# An antibody Fv at a helical surface of NusG

The starting design is an antibody Fv whose loops rest against a largely helical face of the Bacillota transcription termination/antitermination protein NusG.

Target sequence: MWAANNVGSWHALFVATGHEERIKRALDKHFDDQLKFIIPKRELKERKAGKWHLVKRYLFPGYILLKGKVTVETYYRLKQIPVLARLLKNEDGPLEIEKNEIEVIKKLIGNEDGHIGISTAYKINDRVKIISGPLAGLEGYIQSVDKKHGRAKVSLRFLGEPRTVQLGIDIVDKVNVF

Starting design: VH: EVQLVESGGGLVQPGGSLRLSCAASGFIFELYQMHWVRQAPGKGLEWVGWIYLVNGKTDYADSVKGRFTISADTSKNTAYLQMNSLRAEDTAVYYCARALLYFDYWGQGTLVTVSS VL: DIQMTQSPSSLSASVGDRVTITCRASQDISKYVAWYQQKPGKAPKLLIYSASKLESGVPSRFSGSGSGTDFTLTISSLQPEDFATYYCQQDLYLRKTFGQGTKVEIK

Predicted starting complex, target first:
């Protein structure tokens, strides 16, 4: 029984870059009672023509994450999807994400739509304190912060490889405590 | 809108050859399989073969293997069925159909008649 | 290849009748059956996928059921536009196979 969310393992599917959303819609239609598919995205503020606007960028371009148990039956169905056709040659299923990797990724994306929101922080003596947002409790993964562009450089591991990603961060002025 | 348009059908003698085309529009061509399915007059549907448009892999029904070849030109969004060594039993309406897993869109079909 | 056996090969029914068509697979195919409607001179049209899921735009009088080897297409109240030939198809494997068809005729 699929009694609670996130009961199964997590896997990564490599798909053609630029087609992630179409492939996810097809996967959702065909597997909605067995697997949950997530395209993790990071929300960022970008300045263009003097205006700020919120954009979403892929966390792992070309990958769709899936939650659930990949059975032999599910594997055969996944192999029939054209853009996953390299699974036809490899005999391996979707790539299982290591437990220590997915625990960090799950904290960043929460349990909803896979979007990593902008964290709010302030500086104390050259250190960054997360007030709210996905980076709360993950300060040790932050390598650097670019206040001008609102970016935190975060070190992750994904499919056994180190990855540096830039996540949205909003550094606010703290109230004077004098 | 999704459209699939077959062409190239006609009258051909036994032992002859014919090439059918399936022109596709309204969707990302490479994301799908294309299948050929035929229907002899007054008979049911018979699967002929498929192509994975993303990598060109194919497979065929035993009744046509070695005689028919499926190919595609992704720059023209067109799949092809090359039919060689035609026999009277190959007389049918030939449909192209797209699939991820099952056939959600079909072309109108093109008639191939193999007769002396 | 998986053989799909449809029953009956033809039937006569009146508008308003409940119509049932069955399909048997030669081996366990779980729920991976699609059903198609074909009117004379036309291409087939998808009705049901995954044994019981209704394709968008298909009237709710159509329903499907079954798992394993035995599958059923039901038309709860036959309408004049439903006179056609119906095909089941296994879609567990890439080498697709169809049932031989069931012709539904007006009585």
């Amino acid at each position: 029984m699929w009694a609670a969310n996130n009961v199964g393992s997590w896997h990564a599917l490599f798909v053609a870059t630029g087609h992630e959303e179409r492939i996810k819609r097809a996967l959702d239609k065909h597997f909605d009672d067995q697997l949950k598919f997530i395209i993790p995205k990071r929300e960022l503020k970008e300045r263009k023509a003097g205006k700020w606007h919120l954009v979403k960028r892929y966390l792992f371009p070309g990958y769709i994450l899936l939650k659930g148990k990949v059975t032999v039956e599910t594997y055969y169905r996944l192999k029939q999807i054209p853009v996953l056709a390299r699974l036809l040659k490899n005999e391996d299923g979707p790539l299982e994400i290591e437990k220590n990797e997915i625990e960090v990724i799950k904290k960043l994306i929460g349990n909803e739509d896979g979007h990593i929101g902008i964290s709010t922080a302030y500086k104390i003596n050259d250190r960054v304190k997360i007030i709210s947002g996905p980076l709360a409790g993950l300060e040790g993964y932050i390598q650097s912060v670019d206040k001008k562009h609102g970016r935190a450089k975060v070190s992750l591991r994904f499919l056994g490889e180190p990855r540096t990603v830039q996540l949205g961060i909003d550094i606010v002025d703290k109230v004077n405590v004098f | 809108e999704v459209q699939l348009v077959e062409s190239g059908g006609g009258l051909v003698q036994p032992g002859g050859s014919l090439r059918l085309s399936c022109a596709a529009s309204g969707f990302i061509f490479e994301l799908y399989q294309m299948h050929w399915v035929r229907q002899a007059p007054g008979k049911g549907l018979e699967w002929v073969g498929w192509i994975y448009l993303v990598n060109g892999k194919t497979d065929y029904a035993d009744s046509v293997k070695g005689r028919f070849t499926i190919s595609a030109d992704t720059s023209k969004n067109t799949a092809y069925l090359q039919m060689n060594s035609l026999r009277a039993e190959d007389t049918a309406v030939y449909y192209c159909a797209r699939a991820l897993l099952y056939f959600d869109y079909w072309g109108q079909g093109t008639l191939v008649t193999v007769s002396s | 290849d998986i053989q799909m056996t449809q029953s009956p090969s033809s039937l006569s029914a009146s508008v308003g009748d409940r119509v049932t068509i069955t399909c048997r697979a030669s081996q366990d195919i779980s729920k991976y059956v699609a059903w198609y409607q074909q009117k004379p001179g036309k291409a087939p049209k998808l009705l049901i996928y995954s044994a019981s899921k209704l394709e968008s735009g298909v009237p709710s009088r159509f329903s499907g059921s079954g798992s394993g080897t035995d599958f059923t297409l039901t038309i709860s109240s036959l309408q004049p536009e439903d006179f056609a030939t119906y095909y089941c198809q296994q879609d567990l494997y890439l080498r697709k196979t169809f049932g031989q068809g069931t012709k539904v005729e007006i009585k």

All structures and binding changes here come from computation, not measurement. Residues are numbered sequentially along each chain, without an antibody scheme.

In CDR-H3, heavy L100, L101 and Y102 gather around target H30, while heavy Y52 and V54 in CDR-H2 cover target P82. Light D91 and E55 form salt bridges with target R77 and K29, respectively.

## 1. Heavy L31N, light K53F and light L94F

In this variant, the predicted bond with the target is weaker than in the starting design, which remains the current lead. Heavy L31 in CDR-H1 originally lies against target R22, I23 and V83, light L94 meets target Q80, and light K53 grazes target K29 and D32. The variant cannot be placed reliably, so lost nonpolar packing is only a possible cause.

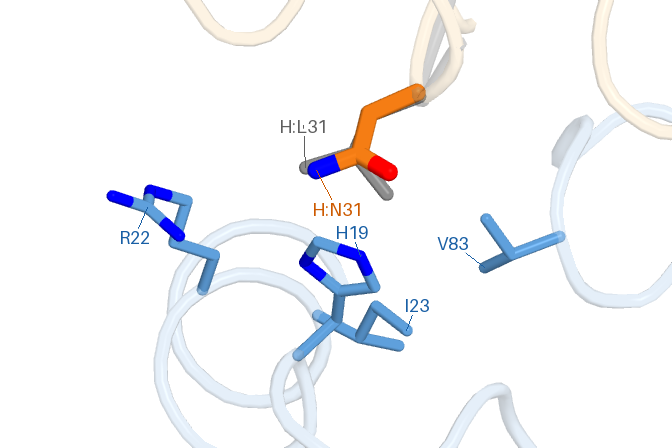
Heavy L31N is overlaid on the earlier pose, with the old side chain gray, the new one orange, and target H19, R22, I23 and V83 blue. The close-ups each come from a single predicted structure, whose polar contacts are dashed; a bond that most other predictions lack is treated as absent in the text.

## 2. Heavy E30D and V54D

With these mutations, binding is expected to increase, and the variant becomes the current lead. Heavy D30 loses the glutamate's faint contact with target P82 and V83. Heavy D54 only brushes target P82, V83 and R86, where valine packed against P82, and heavy L101 gains target F31. An acid near target R86 may help, but the contacts do not clearly explain the gain.

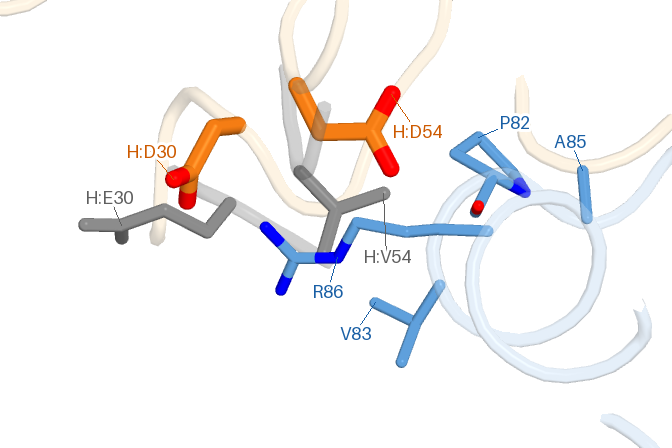
Heavy V54D and E30D appear with target P82, V83, A85 and R86.

## 3. Heavy Y52F, L100I and L101H

Together these mutations make predicted binding stronger, and all are kept. Heavy H101 retains most of leucine's packing and adds hydrogen bonds to target H30 and R77. Heavy I100 shifts from target P82 to H30 and I81, while heavy F52 stays on target P82 but loses tyrosine's bond to the Q80 backbone. Histidine plausibly suits this partly polar site, although its contribution is not isolated.

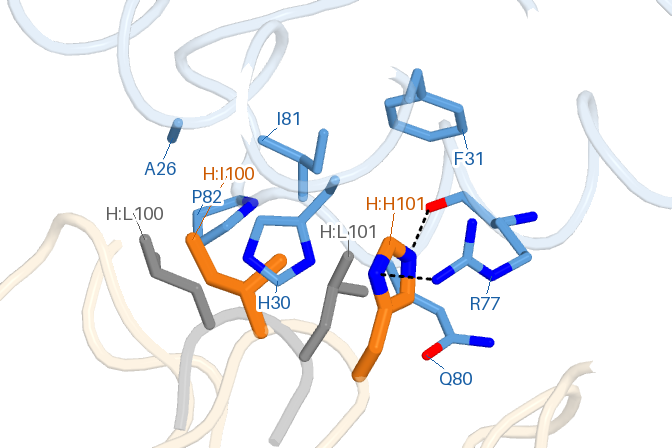
Heavy L101H and L100I appear with target H30, F31, R77, I81 and P82.

## 4. Heavy D54V and I100Q

Under these mutations, the interface is predicted to become much weaker, and the current lead stands. Heavy D54 had rested on target P82, and heavy I100 on target H30 and I81; no dependable pose emerges for their replacements. A polar amide may be ill suited to the patch that isoleucine covers, but this pair alone cannot show that.

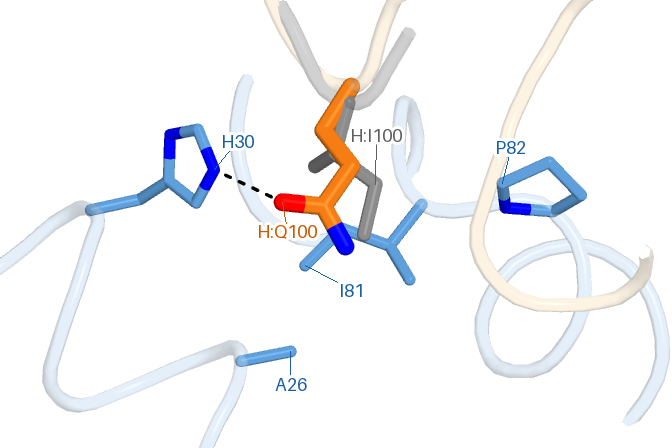
Heavy I100Q appears with target A26, H30, I81 and P82.

## 5. Heavy D54M, heavy I100P and light S50Q

In this binder, the combination sharply reduces predicted binding and is dropped. Light S50 in CDR-L2 has no stable contact to lose, and the new arrangement is uncertain. Proline could distort CDR-H3 and undo the packing against target H30 and I81, though the other mutations may contribute.

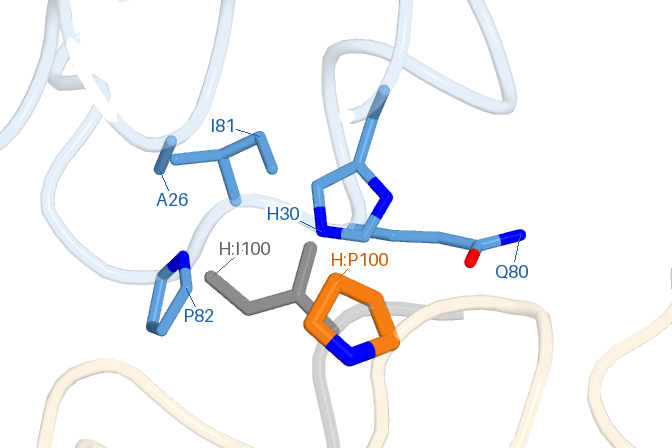
Heavy I100P is shown beside target A26, H30, Q80, I81 and P82.

## 6. Heavy Y102E, light S30M and light Y49S

The prediction for this variant is severely impaired binding, so it is set aside. Heavy Y102 had leaned on target H30, while light S30 and framework Y49 only skimmed target E73 and K29, respectively. Exchanging a packed ring for a charge is a plausible cost, but there is no trustworthy pose to confirm it.

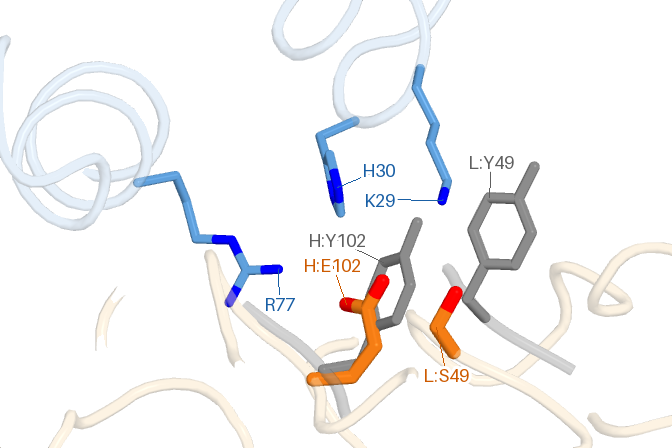
Heavy Y102E and light Y49S appear with target K29, H30 and R77.

## 7. Heavy I100F

In the heavy I100F variant, the modelled bond with the target is weaker than in the current lead, so isoleucine stays. Phenylalanine keeps target H30 and I81 and also reaches A26. The broader contact brings no benefit, which suggests that a compact, branched side chain fits better than a ring.

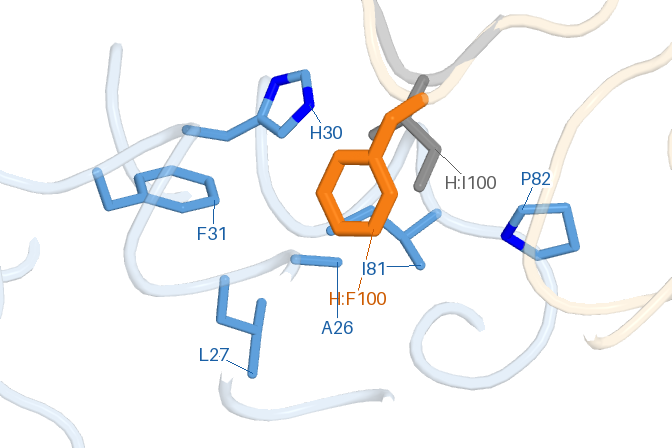
Heavy I100F is shown among target A26, L27, H30, F31, I81 and P82.

## 8. Heavy D54V

With heavy D54V alone, binding is expected to stay about level, and the current lead keeps aspartate. Valine maintains contact with target P82 and adds R86, while heavy D30 engages target R22 and V83. This tolerance points to heavy I100Q as the main liability in variant 4, and argues against a need for charge at heavy position 54.

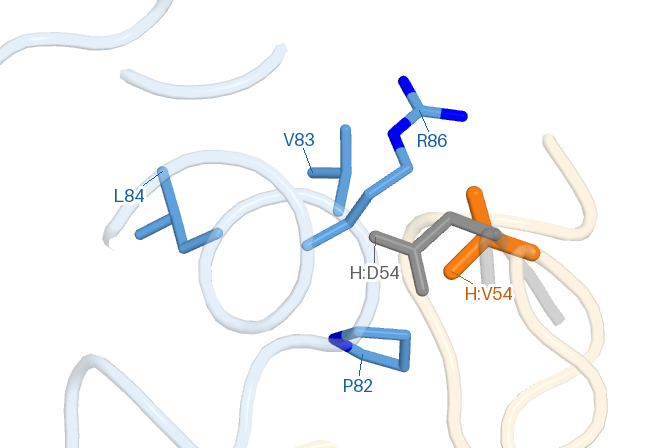
Heavy D54V appears with target P82, V83, L84 and R86.

## 9. Heavy F29A

Heavy F29A makes computed binding stronger and is carried forward. Neither side chain at this CDR-H1 position holds a lasting contact with the target. Its neighbor, heavy D30, however, gains a salt bridge to target R22, along with packing and a backbone hydrogen bond to target V83. Removing the ring probably lets the loop settle differently.

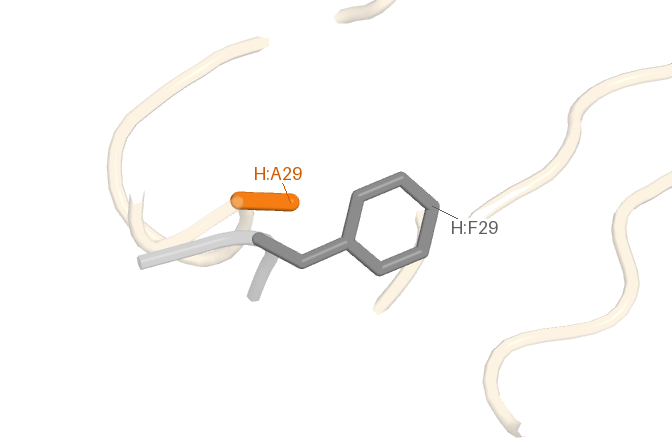
Heavy F29A is shown with no target residue near enough to draw.

## 10. Heavy F52W and I100T

Under this pair, the modelled interface becomes far weaker, and neither mutation is kept. In the current lead, heavy F52 covers target P82 and heavy I100 meets target H30 and I81; the variant has no convincing placement. Tryptophan may be too bulky, threonine too small and polar, or both.

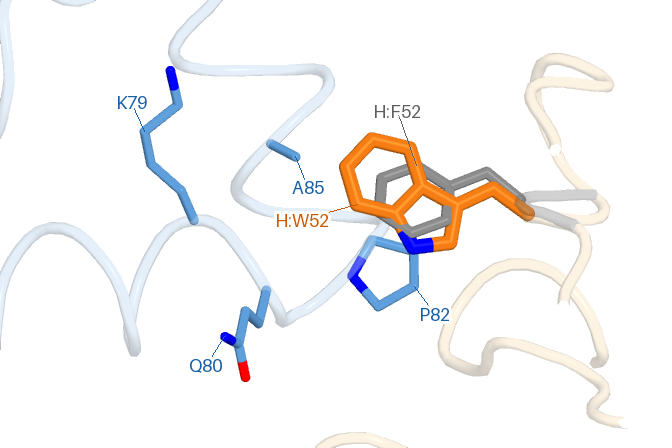
Heavy F52W appears with target K79, Q80, P82 and A85.

## 11. Heavy D30F, heavy H101L and light E55Q

In this binder, these mutations greatly reduce expected binding and are discarded. They remove the acids that pair with target R22 and K29, as well as the histidine that hydrogen-bonds to target H30 and R77. The new contacts cannot be assigned with confidence, but the combined loss of polar partners is a likely cause.

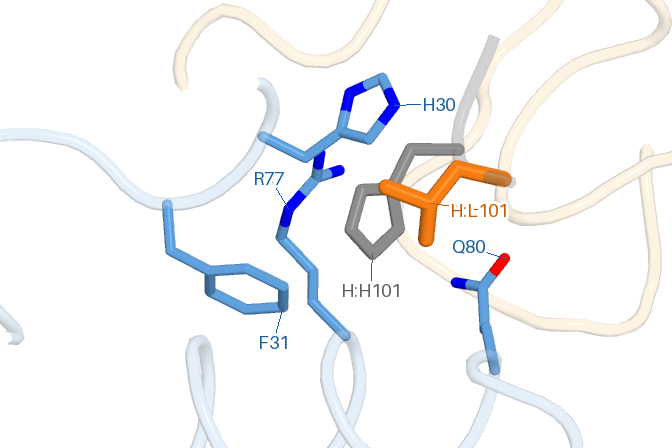
Heavy H101L is shown beside target H30, F31, R77 and Q80.

## 12. Heavy I28D and light Y93R

The prediction here is essentially unaltered binding, so the current lead stands. Heavy D28 replaces packing against target R22 with a salt bridge. In CDR-L3, light R93 gives up tyrosine's contact with target Y76 and scarcely reaches Q80, and light K31 loses its salt bridge to target D33. Gains and losses may cancel.

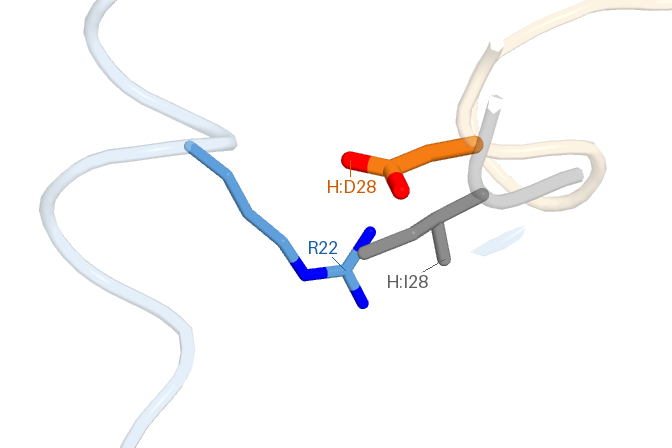
Heavy I28D appears with target R22.

## 13. Heavy F52L, light Y32S and light K53R

In this variant, the computed bond with the target is weaker than in the current lead, which is retained. Heavy L52 still meets target P82, and light R53 preserves the salt bridge to target D32. Light S32 in CDR-L1 loses tyrosine's hydrogen bonds to target Q34 and E73 and most of its contact with E73 and R77, making it the likeliest, though unproven, cause.

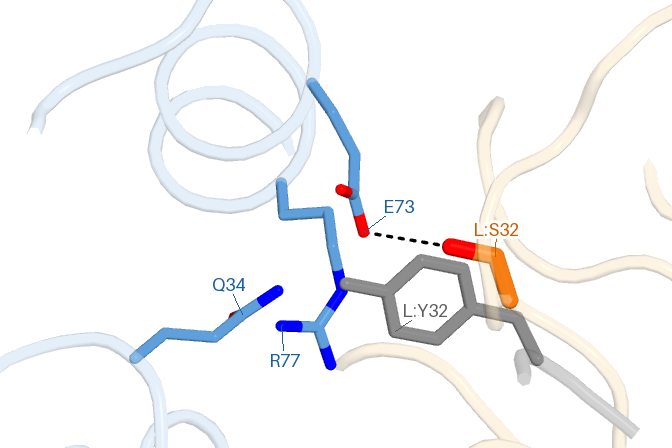
Light Y32S appears with target Q34, E73 and R77.

## 14. Heavy Q33K, heavy F52Y and light L92N

With these mutations, binding is expected to fall steeply, and none is adopted. Heavy K33 and light N92 preserve hydrogen bonds to target Q80, while heavy Y52 stays on target P82 and adds a bond to the K79 backbone. These contacts do not explain the drop, although lysine may be costly to bury beside target P82.

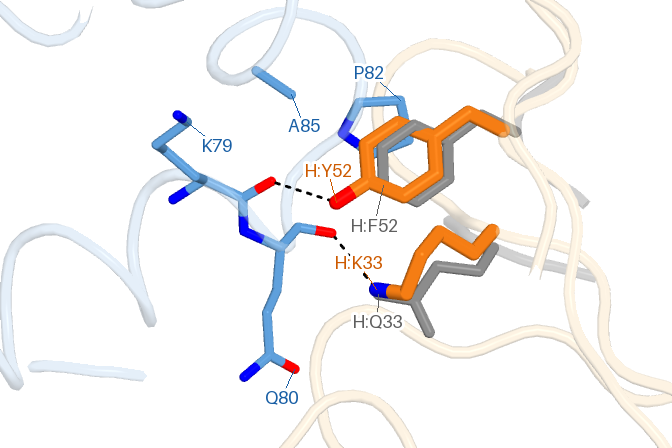
Heavy F52Y and Q33K are shown with target K79, Q80, P82 and A85.

## 15. Heavy I28D, Q33S and K57D

This set makes predicted binding stronger and becomes the current lead. Heavy D28 again pairs with target R22, heavy S33 relinquishes the bond to the target Q80 backbone, and heavy position 57 in CDR-H2 remains without a steady partner. Heavy I100 and H101 form new backbone-mediated hydrogen bonds with target H30. Added negative charge may suit this arginine-rich face, and serine may give CDR-H3 room, but the effects cannot be separated.

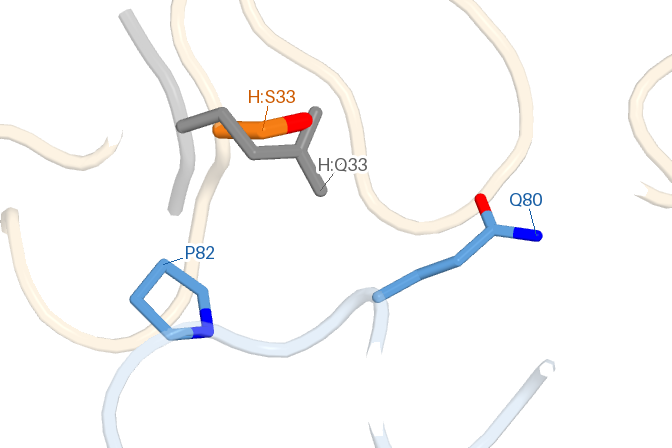
Heavy Q33S appears with target Q80 and P82.

## 16. Heavy F52Q

Under heavy F52Q, the interface is predicted to weaken, so phenylalanine stays. Its ring spans target Q80, P82 and A85, whereas glutamine packs only against P82 and bonds to the K79 and Q80 backbone. Hydrogen bonds from CDR-H3 to target H30 are also lost or rearranged. The new polar contacts apparently do not repay the lost aromatic surface.

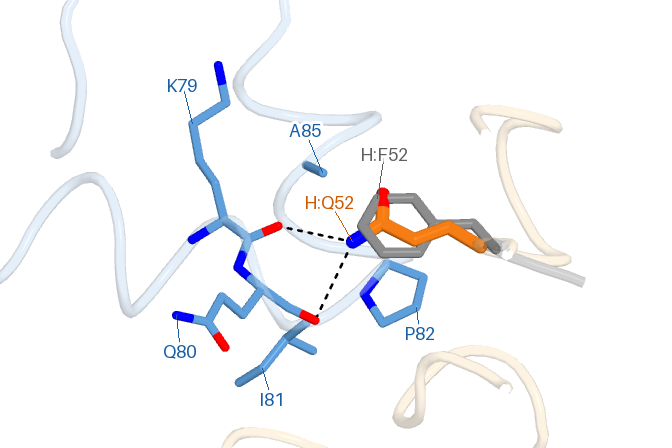
Heavy F52Q appears with target K79, Q80, I81, P82 and A85.

## The resulting design

Variant 15 is the best overall, with far better predicted binding than the start and a confidently modelled interface. It carries heavy I28D, F29A, E30D, Q33S, Y52F, V54D, K57D, L100I and L101H, with the light chain unchanged.

Final design: VH: EVQLVESGGGLVQPGGSLRLSCAASGFDADLYSMHWVRQAPGKGLEWVGWIFLDNGDTDYADSVKGRFTISADTSKNTAYLQMNSLRAEDTAVYYCARAIHYFDYWGQGTLVTVSS VL: DIQMTQSPSSLSASVGDRVTITCRASQDISKYVAWYQQKPGKAPKLLIYSASKLESGVPSRFSGSGSGTDFTLTISSLQPEDFATYYCQQDLYLRKTFGQGTKVEIK

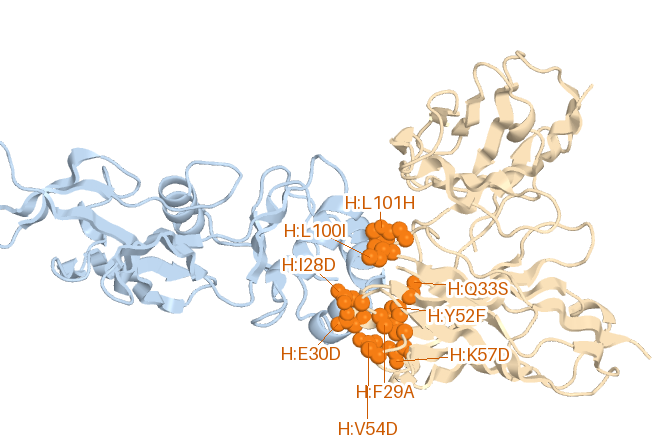
The final complex shows the target in pale blue, the binder in pale orange, and side chains that differ from the start as orange spheres.

## What this target wants from a binder

The predictions favor a closely fitted center: branched, nonpolar heavy I100 against target H30 and I81, heavy H101 both packing and hydrogen-bonding at target H30 and R77, and aromatic heavy F52 over target P82. The rings of heavy Y102 and light Y32 rest on target H30 and R77, respectively.

Around this center, they favor complementary charges. Heavy D28 and D30 pair with target R22, light D91 with target R77, and light K31 and K53 with target D32 and D33. Heavy D54 reaches target R86, though valine does about as well in an earlier lead. A small residue at heavy position 29 appears to help indirectly.

The predictions disfavor phenylalanine or glutamine at heavy position 100 and glutamine at heavy position 52. On the weaker evidence of combined mutations, they also caution against proline or threonine at heavy 100, tryptophan at heavy 52, lysine at heavy 33, and removing the central tyrosines or paired acids. Extra contacts alone do not ensure better predicted binding.